# Minibinder variants against a DUF4258 domain-containing protein

Target, a bacterial DUF4258 domain-containing protein: MERLFWTKHSEAKMSFYHLSKQRVQRVLHTPKRIEEGIAPNTIAIMQVAGSQKHPYEIWVMLQETKTRRKIISAWRYPGRTKPGQPLPEEILREIREVRI

Starting binder: QLGQDVSKMTAAEALQALLRAIRMIGTPAARRFQRKLLAHLERLARRSKSPKTRRHSRETVRILRKHGLSRDPKTRDALFRAVFLAARKQ

Computed backbone of the complex, before any changes:
């Protein structure tokens, strides 16, 4: 069983976006989309959420070592990203925030 | 790097290696990565305790055998999901 570590940055973002640890863990289990992070060993993962009328996505950034997986950021993005299209600047900004 | 065994990588390492291999389609390094990834996914399709992982691994094996590495968005997303779910687990 893998230990999850929650950085102070991720906890602040989760508080701001009203995301529980349980909700973030669901993204890890059933991701819809995965994107490269900027810092070494980082990735951004996403799960669709909301409804057709009120769509949003939940994005989680993680960083891994051989011994643990760190949750380094999480946020809600209002809308739906499209496969094969460039990511919206809002998401790119969130990914850039966790360079380290 | 592309020469490492995917079974020894974290999900982030495996996904980054996959992205590099896709950018290098047609090179010997990308072909080696594809062969190693295929072998790993075939093992997961047979031996994973998770039915979901077995199913995704089998589907991804079919995609790799039929199309190889590809920039097509659906193929790319399928490979990313399979690698994320299949990479180093406890």

All structures and changes in binding were computed, not measured.

## 1. Positions 13, 19, 80 and 85

With arginine in place of Glu13, isoleucine in place of Leu19, tyrosine in place of Phe80 and methionine in place of Leu85, the binder was predicted to be about as effective as the start. On helix 1, position 13 traded a salt bridge with target Lys66 for a hydrogen bond to target Asn41, perhaps an even exchange. The other mutations kept or added packing. The start remained the working design.

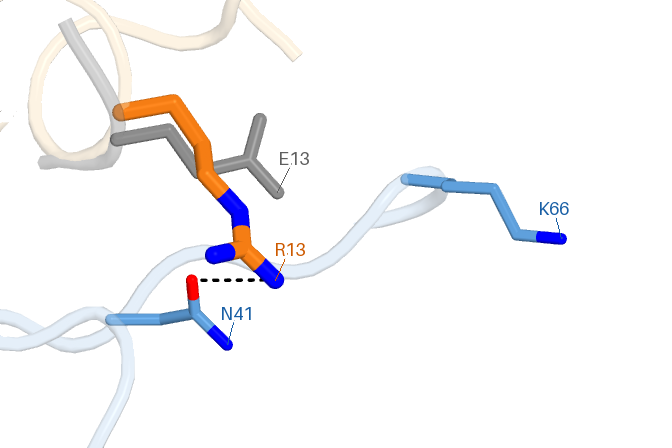
Arginine (orange) in place of Glu13 (gray), with target Asn41 and Lys66 in blue. Dashes in these pictures mark polar contacts in a single prediction; some don't hold up in repeat predictions, and the text doesn't count them.

## 2. Position 88

Once leucine was introduced in place of Arg88 on helix 4, the predicted interaction strengthened greatly. Arginine had only grazed target Glu2, and leucine made no lasting contact, so the benefit was probably indirect: binder Phe84 now reached target Leu28, and binder Leu85 settled against target Pro31. Leu88 was carried forward.

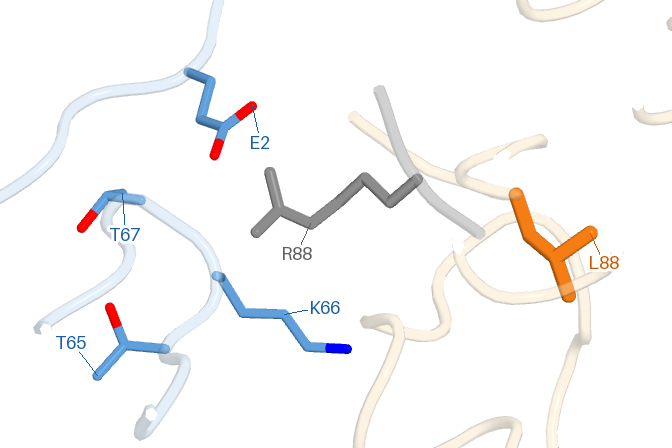
Leucine in place of Arg88, with target Glu2, Thr65, Lys66 and Thr67.

## 3. Positions 12 and 16

Modelled binding with valine in place of Ala12 and arginine in place of Gln16 was about the same. On helix 1, valine extended its packing to target Thr42, Ile43 and Glu64, while arginine formed a salt bridge with target Glu36. Binder Leu15 lost target Ile43, possibly offsetting those gains. Neither mutation was kept.

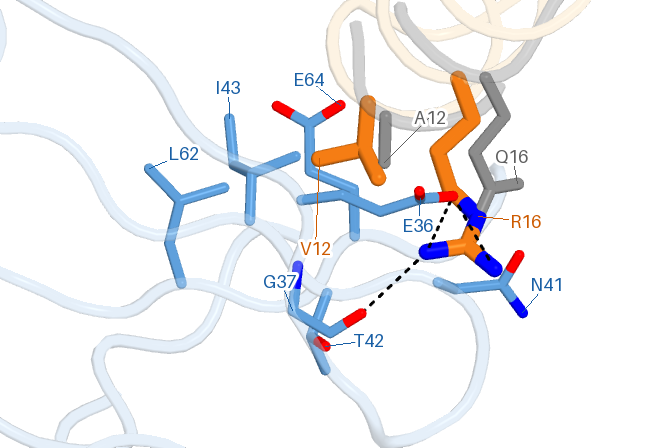
Valine in place of Ala12 and arginine in place of Gln16, with target Glu36, Thr42, Ile43 and Glu64.

## 4. Position 89

The computed consequence of histidine in place of Lys89 was essentially preserved binding. Near the binder's C-terminus, a hydrogen bond to the backbone of target Lys66 gave way to a glancing contact with target His29, suggesting that the bond was dispensable. The working design was unchanged.

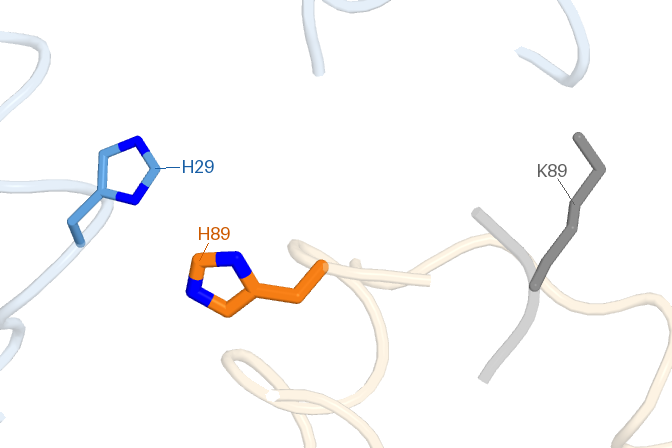
Histidine in place of Lys89 beside target His29, with the old binder laid onto the new pose.

## 5. Positions 13, 16, 51 and 84

The variant with arginine in place of Glu13, serine in place of Gln16, lysine in place of Pro51 and tyrosine in place of Phe84 was a much weaker predicted binder and was dropped. Tyrosine hydrogen-bonded to the backbone of target Leu28 but lost target Leu62 and Arg69, so its hydroxyl may have suited this largely hydrophobic patch poorly. Contacts with target Lys66 also disappeared, leaving the cause uncertain. Serine hydrogen-bonded to target Glu36, and position 51, on helix 3, stayed outside the interface.

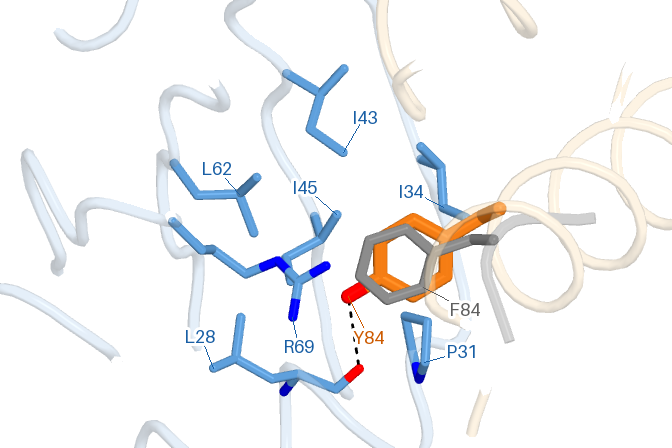
Tyrosine in place of Phe84, with target Leu28, Ile34, Leu62 and Arg69.

## 6. Positions 13 and 84

Once glutamine stood in place of Glu13 and methionine in place of Phe84, the predicted interaction weakened sharply. No reliable pose emerged, and the variant was discarded. Losing the salt bridge to target Lys66, the flat ring in the hydrophobic patch, or both may have been responsible.

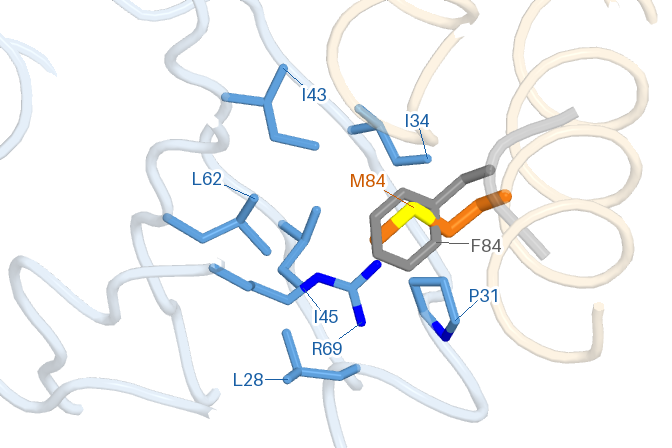
Methionine in place of Phe84, with target Leu28, Ile34, Ile43 and Leu62.

## 7. Positions 73 and 76

Predicted binding with tyrosine in place of Pro73 and leucine in place of Arg76 was far weaker. On helix 4, proline had rested against target Pro83 and Gly84, and arginine had paired with target Glu35, a salt bridge leucine cannot make. The new complex was too uncertain to interpret, and neither mutation was retained.

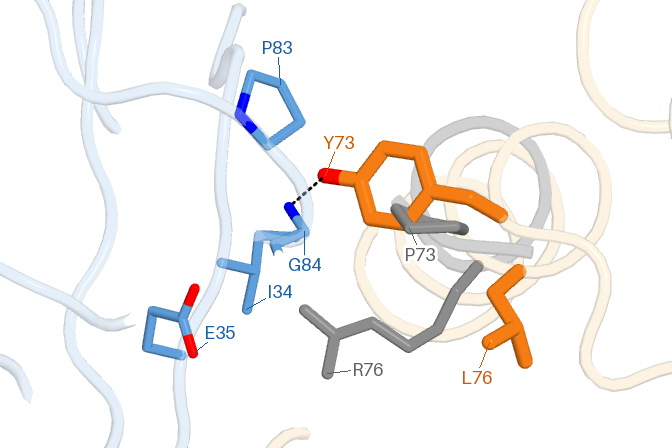
Tyrosine in place of Pro73 and leucine in place of Arg76, with target Glu35, Pro83 and Gly84.

## 8. Positions 12, 16, 80 and 85

Valine in place of Ala12, tyrosine in place of Gln16, leucine in place of Phe80 and arginine in place of Leu85 together strengthened modelled binding. Valine lay against the target strand from Leu62 to Glu64, and tyrosine against target Glu36, Pro40 and Asn41. Leucine engaged target Ile34, which phenylalanine had only brushed. These gains apparently outweighed position 85 losing target His29 and Pro31. All four entered the working design.

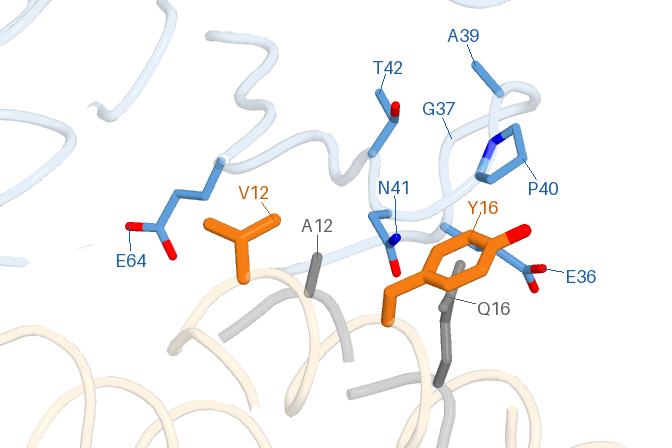
Valine in place of Ala12 and tyrosine in place of Gln16, with target Glu36, Pro40, Asn41 and Glu64.

## 9. Position 73

The variant with lysine in place of Pro73 was predicted to be a weaker binder. Both residues touched target Pro83 and Gly84, so the contacts did not explain the loss. Proline, whose rigidity may have helped shape helix 4, was kept.

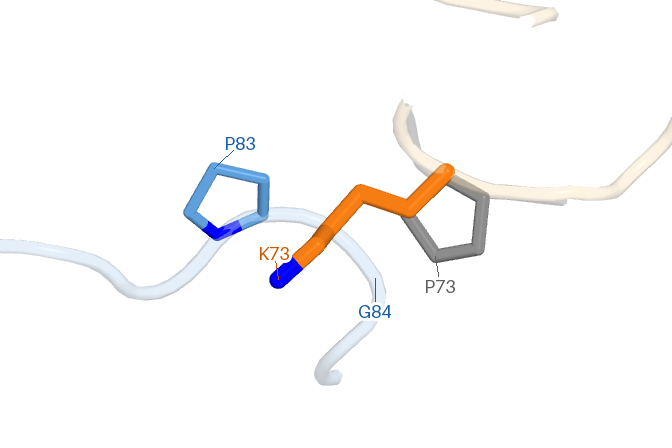
Lysine in place of Pro73, with target Pro83 and Gly84.

## 10. Positions 10, 12, 20 and 81

Once the binder carried methionine in place of Thr10, leucine in place of Val12, proline in place of Arg20 and glycine in place of Arg81, the computed interaction weakened greatly. No trustworthy pose remained. The loop threonine had hydrogen-bonded to target Glu64, with valine packed alongside, while the arginines had engaged target Glu36 and Lys32. Proline and glycine may also have destabilized helices 1 and 4. None was adopted.

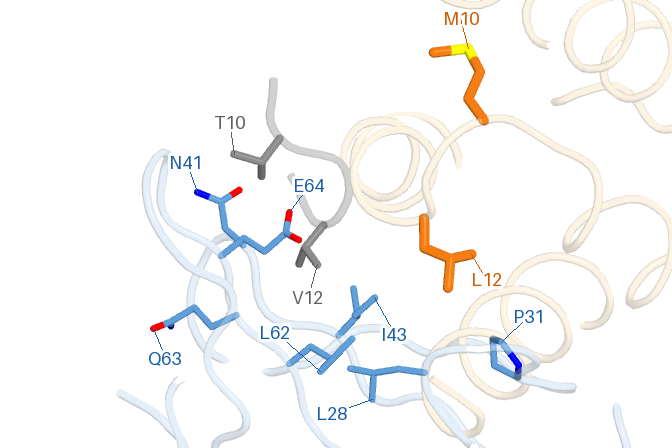
Leucine in place of Val12 and methionine in place of Thr10, laid onto the earlier pose, with target Ile43, Leu62 and Glu64.

## 11. Positions 19 and 88

Predicted binding with lysine in place of Leu19 and tyrosine in place of Leu88 was weaker. Lysine replaced packing against target Glu35 with a salt bridge, and tyrosine reached target Leu28, His29 and Arg69. However, binder Thr10 lost its hydrogen bond to target Glu64 and binder Val12 left target Leu62, perhaps the greater cost. Both leucines stayed.

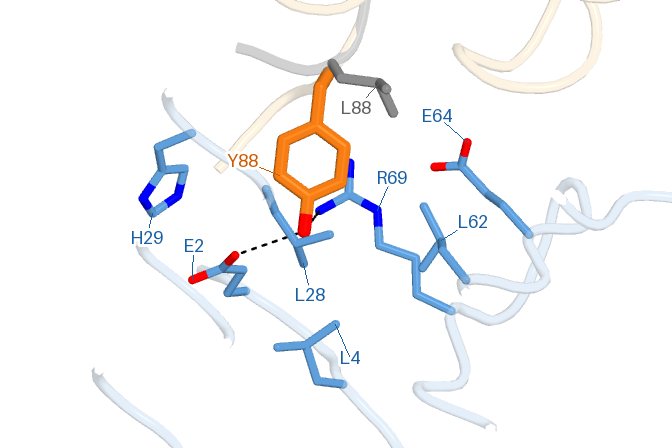
Tyrosine in place of Leu88, with target Leu28, His29 and Arg69.

## 12. Position 23

Histidine in place of Arg23 left computed binding roughly preserved. Helix 1 lost a salt bridge to target Glu36, possibly redundant because binder Arg20 also paired with it. The working design kept arginine.

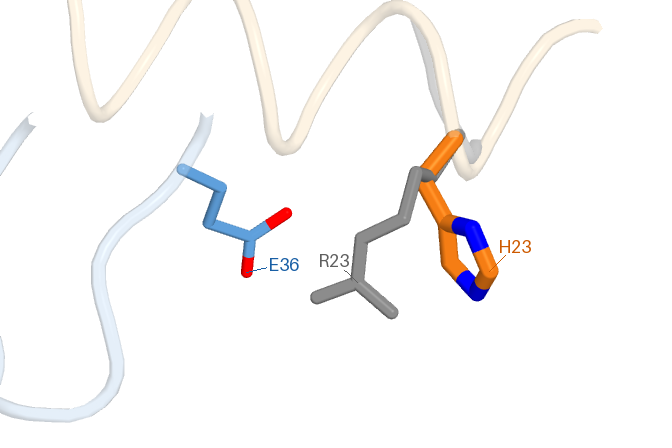
Histidine in place of Arg23, with target Glu36.

## 13. Positions 19 and 76

The variant with methionine in place of Leu19 and leucine in place of Arg76 was a far weaker predicted binder and was set aside. Methionine maintained the packing against target Glu35 and Glu36, whereas position 76 lost its salt bridge to target Glu35 and binder Pro73 slipped from target Pro83. Removing arginine seemed the likelier cause, though it was not tested alone.

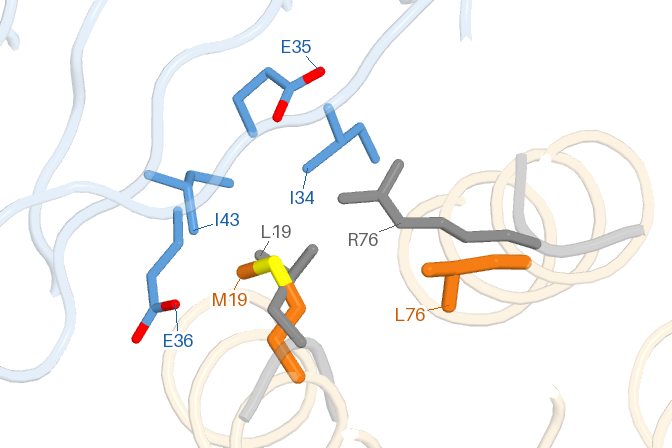
Methionine in place of Leu19 and leucine in place of Arg76, with target Glu35 and Glu36.

## 14. Positions 16 and 85

Once arginine was introduced in place of Tyr16 and leucine in place of Arg85, the modelled interaction strengthened. Arginine added a salt bridge to target Glu36 and hydrogen bonds to the backbone of target Gly37 and Thr42. Leucine recovered target His29 and Pro31. Either could have helped, and both were kept. This design differed from variant 3 only by leucine in place of Phe80, implying that Leu80 contributed to its higher standing.

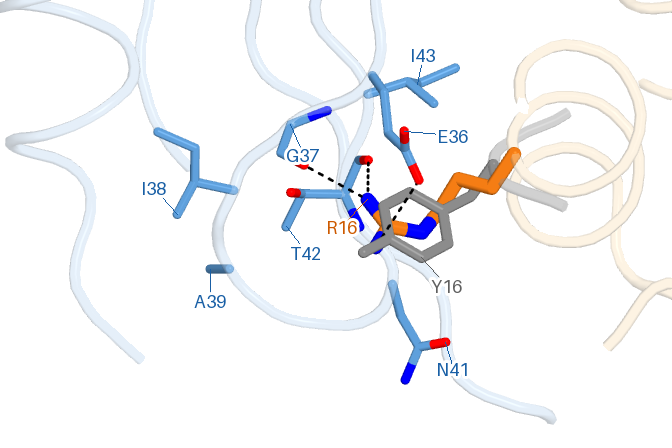
Arginine in place of Tyr16, with target Glu36, Gly37, Asn41 and Thr42.

## 15. Positions 16, 22, 77 and 80

Predicted binding with serine in place of Arg16, phenylalanine in place of Ile22, tyrosine in place of Asp77 and phenylalanine in place of Leu80 was much weaker. The binder could not be placed with confidence. Serine lacks arginine's reach and charge for target Glu36, and phenylalanine may have fitted target Ile34 less well. Positions 22 and 77 had made little or no contact. The variant was dropped.

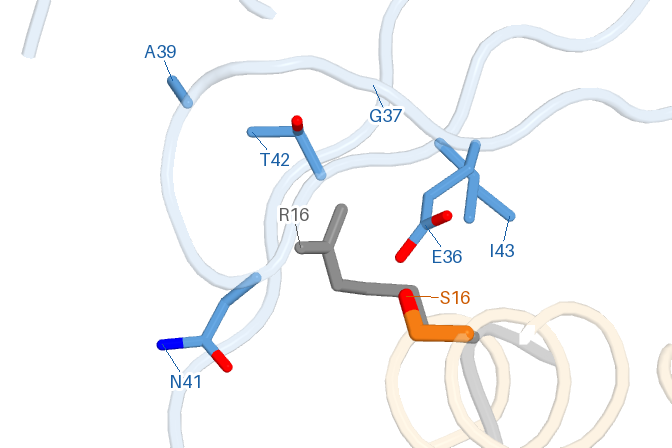
Serine in place of Arg16, laid onto the earlier pose, with target Glu36, Gly37 and Thr42.

## 16. Positions 15 and 89

The predicted consequence of alanine in place of Leu15 and histidine in place of Lys89 was strengthened binding. Position 15 switched from target Ile34 to Ile43, while histidine merely skimmed target His29. Since histidine alone had changed little in variant 4, the smaller alanine may have helped helix 1 settle, although the backgrounds differed. Both were carried forward.

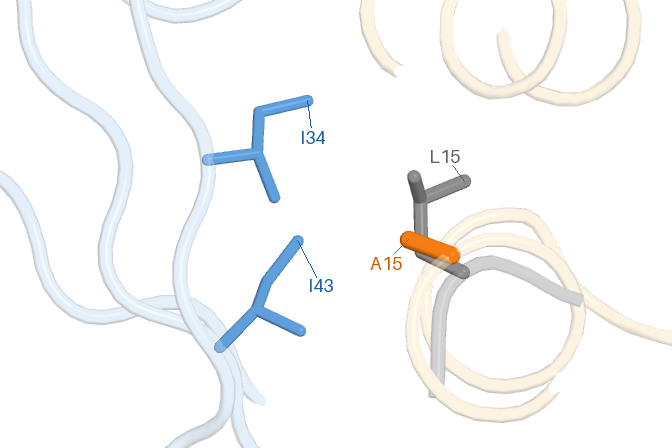
Alanine in place of Leu15, with target Ile34 and Ile43.

## 17. Positions 15, 20, 76 and 88

With arginine in place of Ala15, isoleucine in place of Arg20, valine in place of Arg76 and phenylalanine in place of Leu88, the variant was modelled as a much weaker binder. The pose shifted, with the new arginine bridging target Glu35 and Glu36 and phenylalanine reaching target Leu28 and Leu62. This apparently could not make up for the salt bridges lost at binder positions 20 and 76. The working design stood.

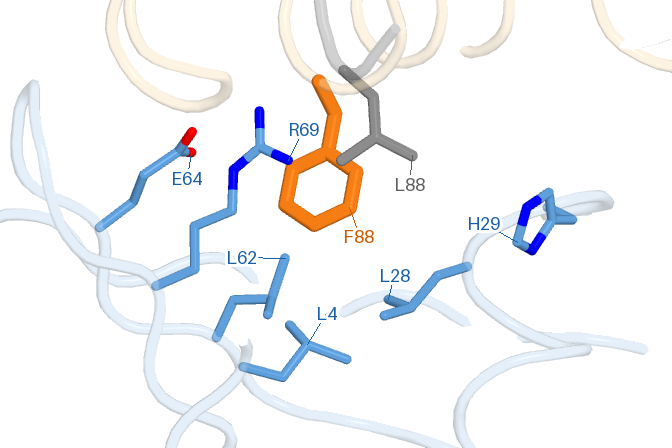
Phenylalanine in place of Leu88, with target Leu28, Leu62, Glu64 and Arg69.

## 18. Positions 23 and 77

Once aspartate stood in place of Arg23 and tyrosine in place of Asp77, the predicted interaction persisted largely unaltered. On helix 4, tyrosine turned marginal contacts into packing against target Lys32, Arg33 and Pro83 and hydrogen-bonded to that arginine, perhaps balancing position 23's lost salt bridge to target Glu36. Neither mutation was kept.

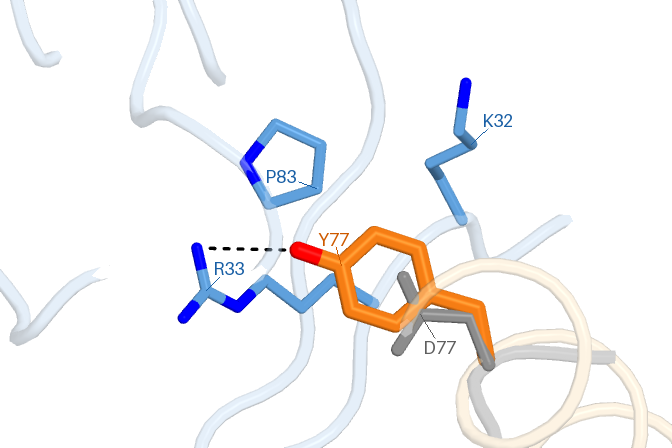
Tyrosine in place of Asp77, with target Lys32, Arg33 and Pro83.

## What the predictions favor

Variant 16 was the best overall, with a confidently modelled interface and far stronger predicted binding than the start. It carried the mutations to Val12, Ala15, Arg16, Leu80, Leu88 and His89.

Final binder: QLGQDVSKMTAVEAARALLRAIRMIGTPAARRFQRKLLAHLERLARRSKSPKTRRHSRETVRILRKHGLSRDPKTRDALLRAVFLAALHQ

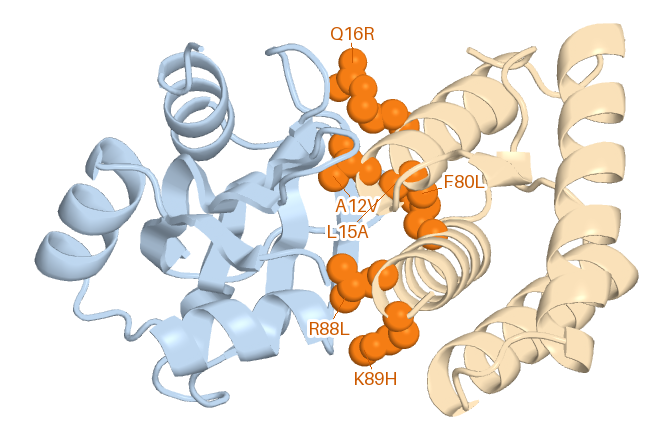
The final complex, with the target pale blue, the binder pale orange and side chains that differ from the start as orange spheres.

The predictions favor positive charge facing target Glu35 and Glu36, supplied by binder Arg76, Arg16 and Arg20, with Arg23 dispensable. On helix 4 they favor Pro73 against target Pro83 and Gly84, Leu80 against target Ile34, Phe84 in the hydrophobic patch, Leu85 against target His29 and Pro31, and leucine over arginine at 88. On helix 1, compact Val12 and Ala15 suit target Ile43, while binder Glu13 and the preceding loop hold target Lys66 and Glu64.

They disfavor lysine at binder position 73 and, judging from combined mutations, replacing Arg76 or Phe84, shortening position 16 to serine, or adding helix breakers. Extra contacts alone did not ensure stronger predicted binding.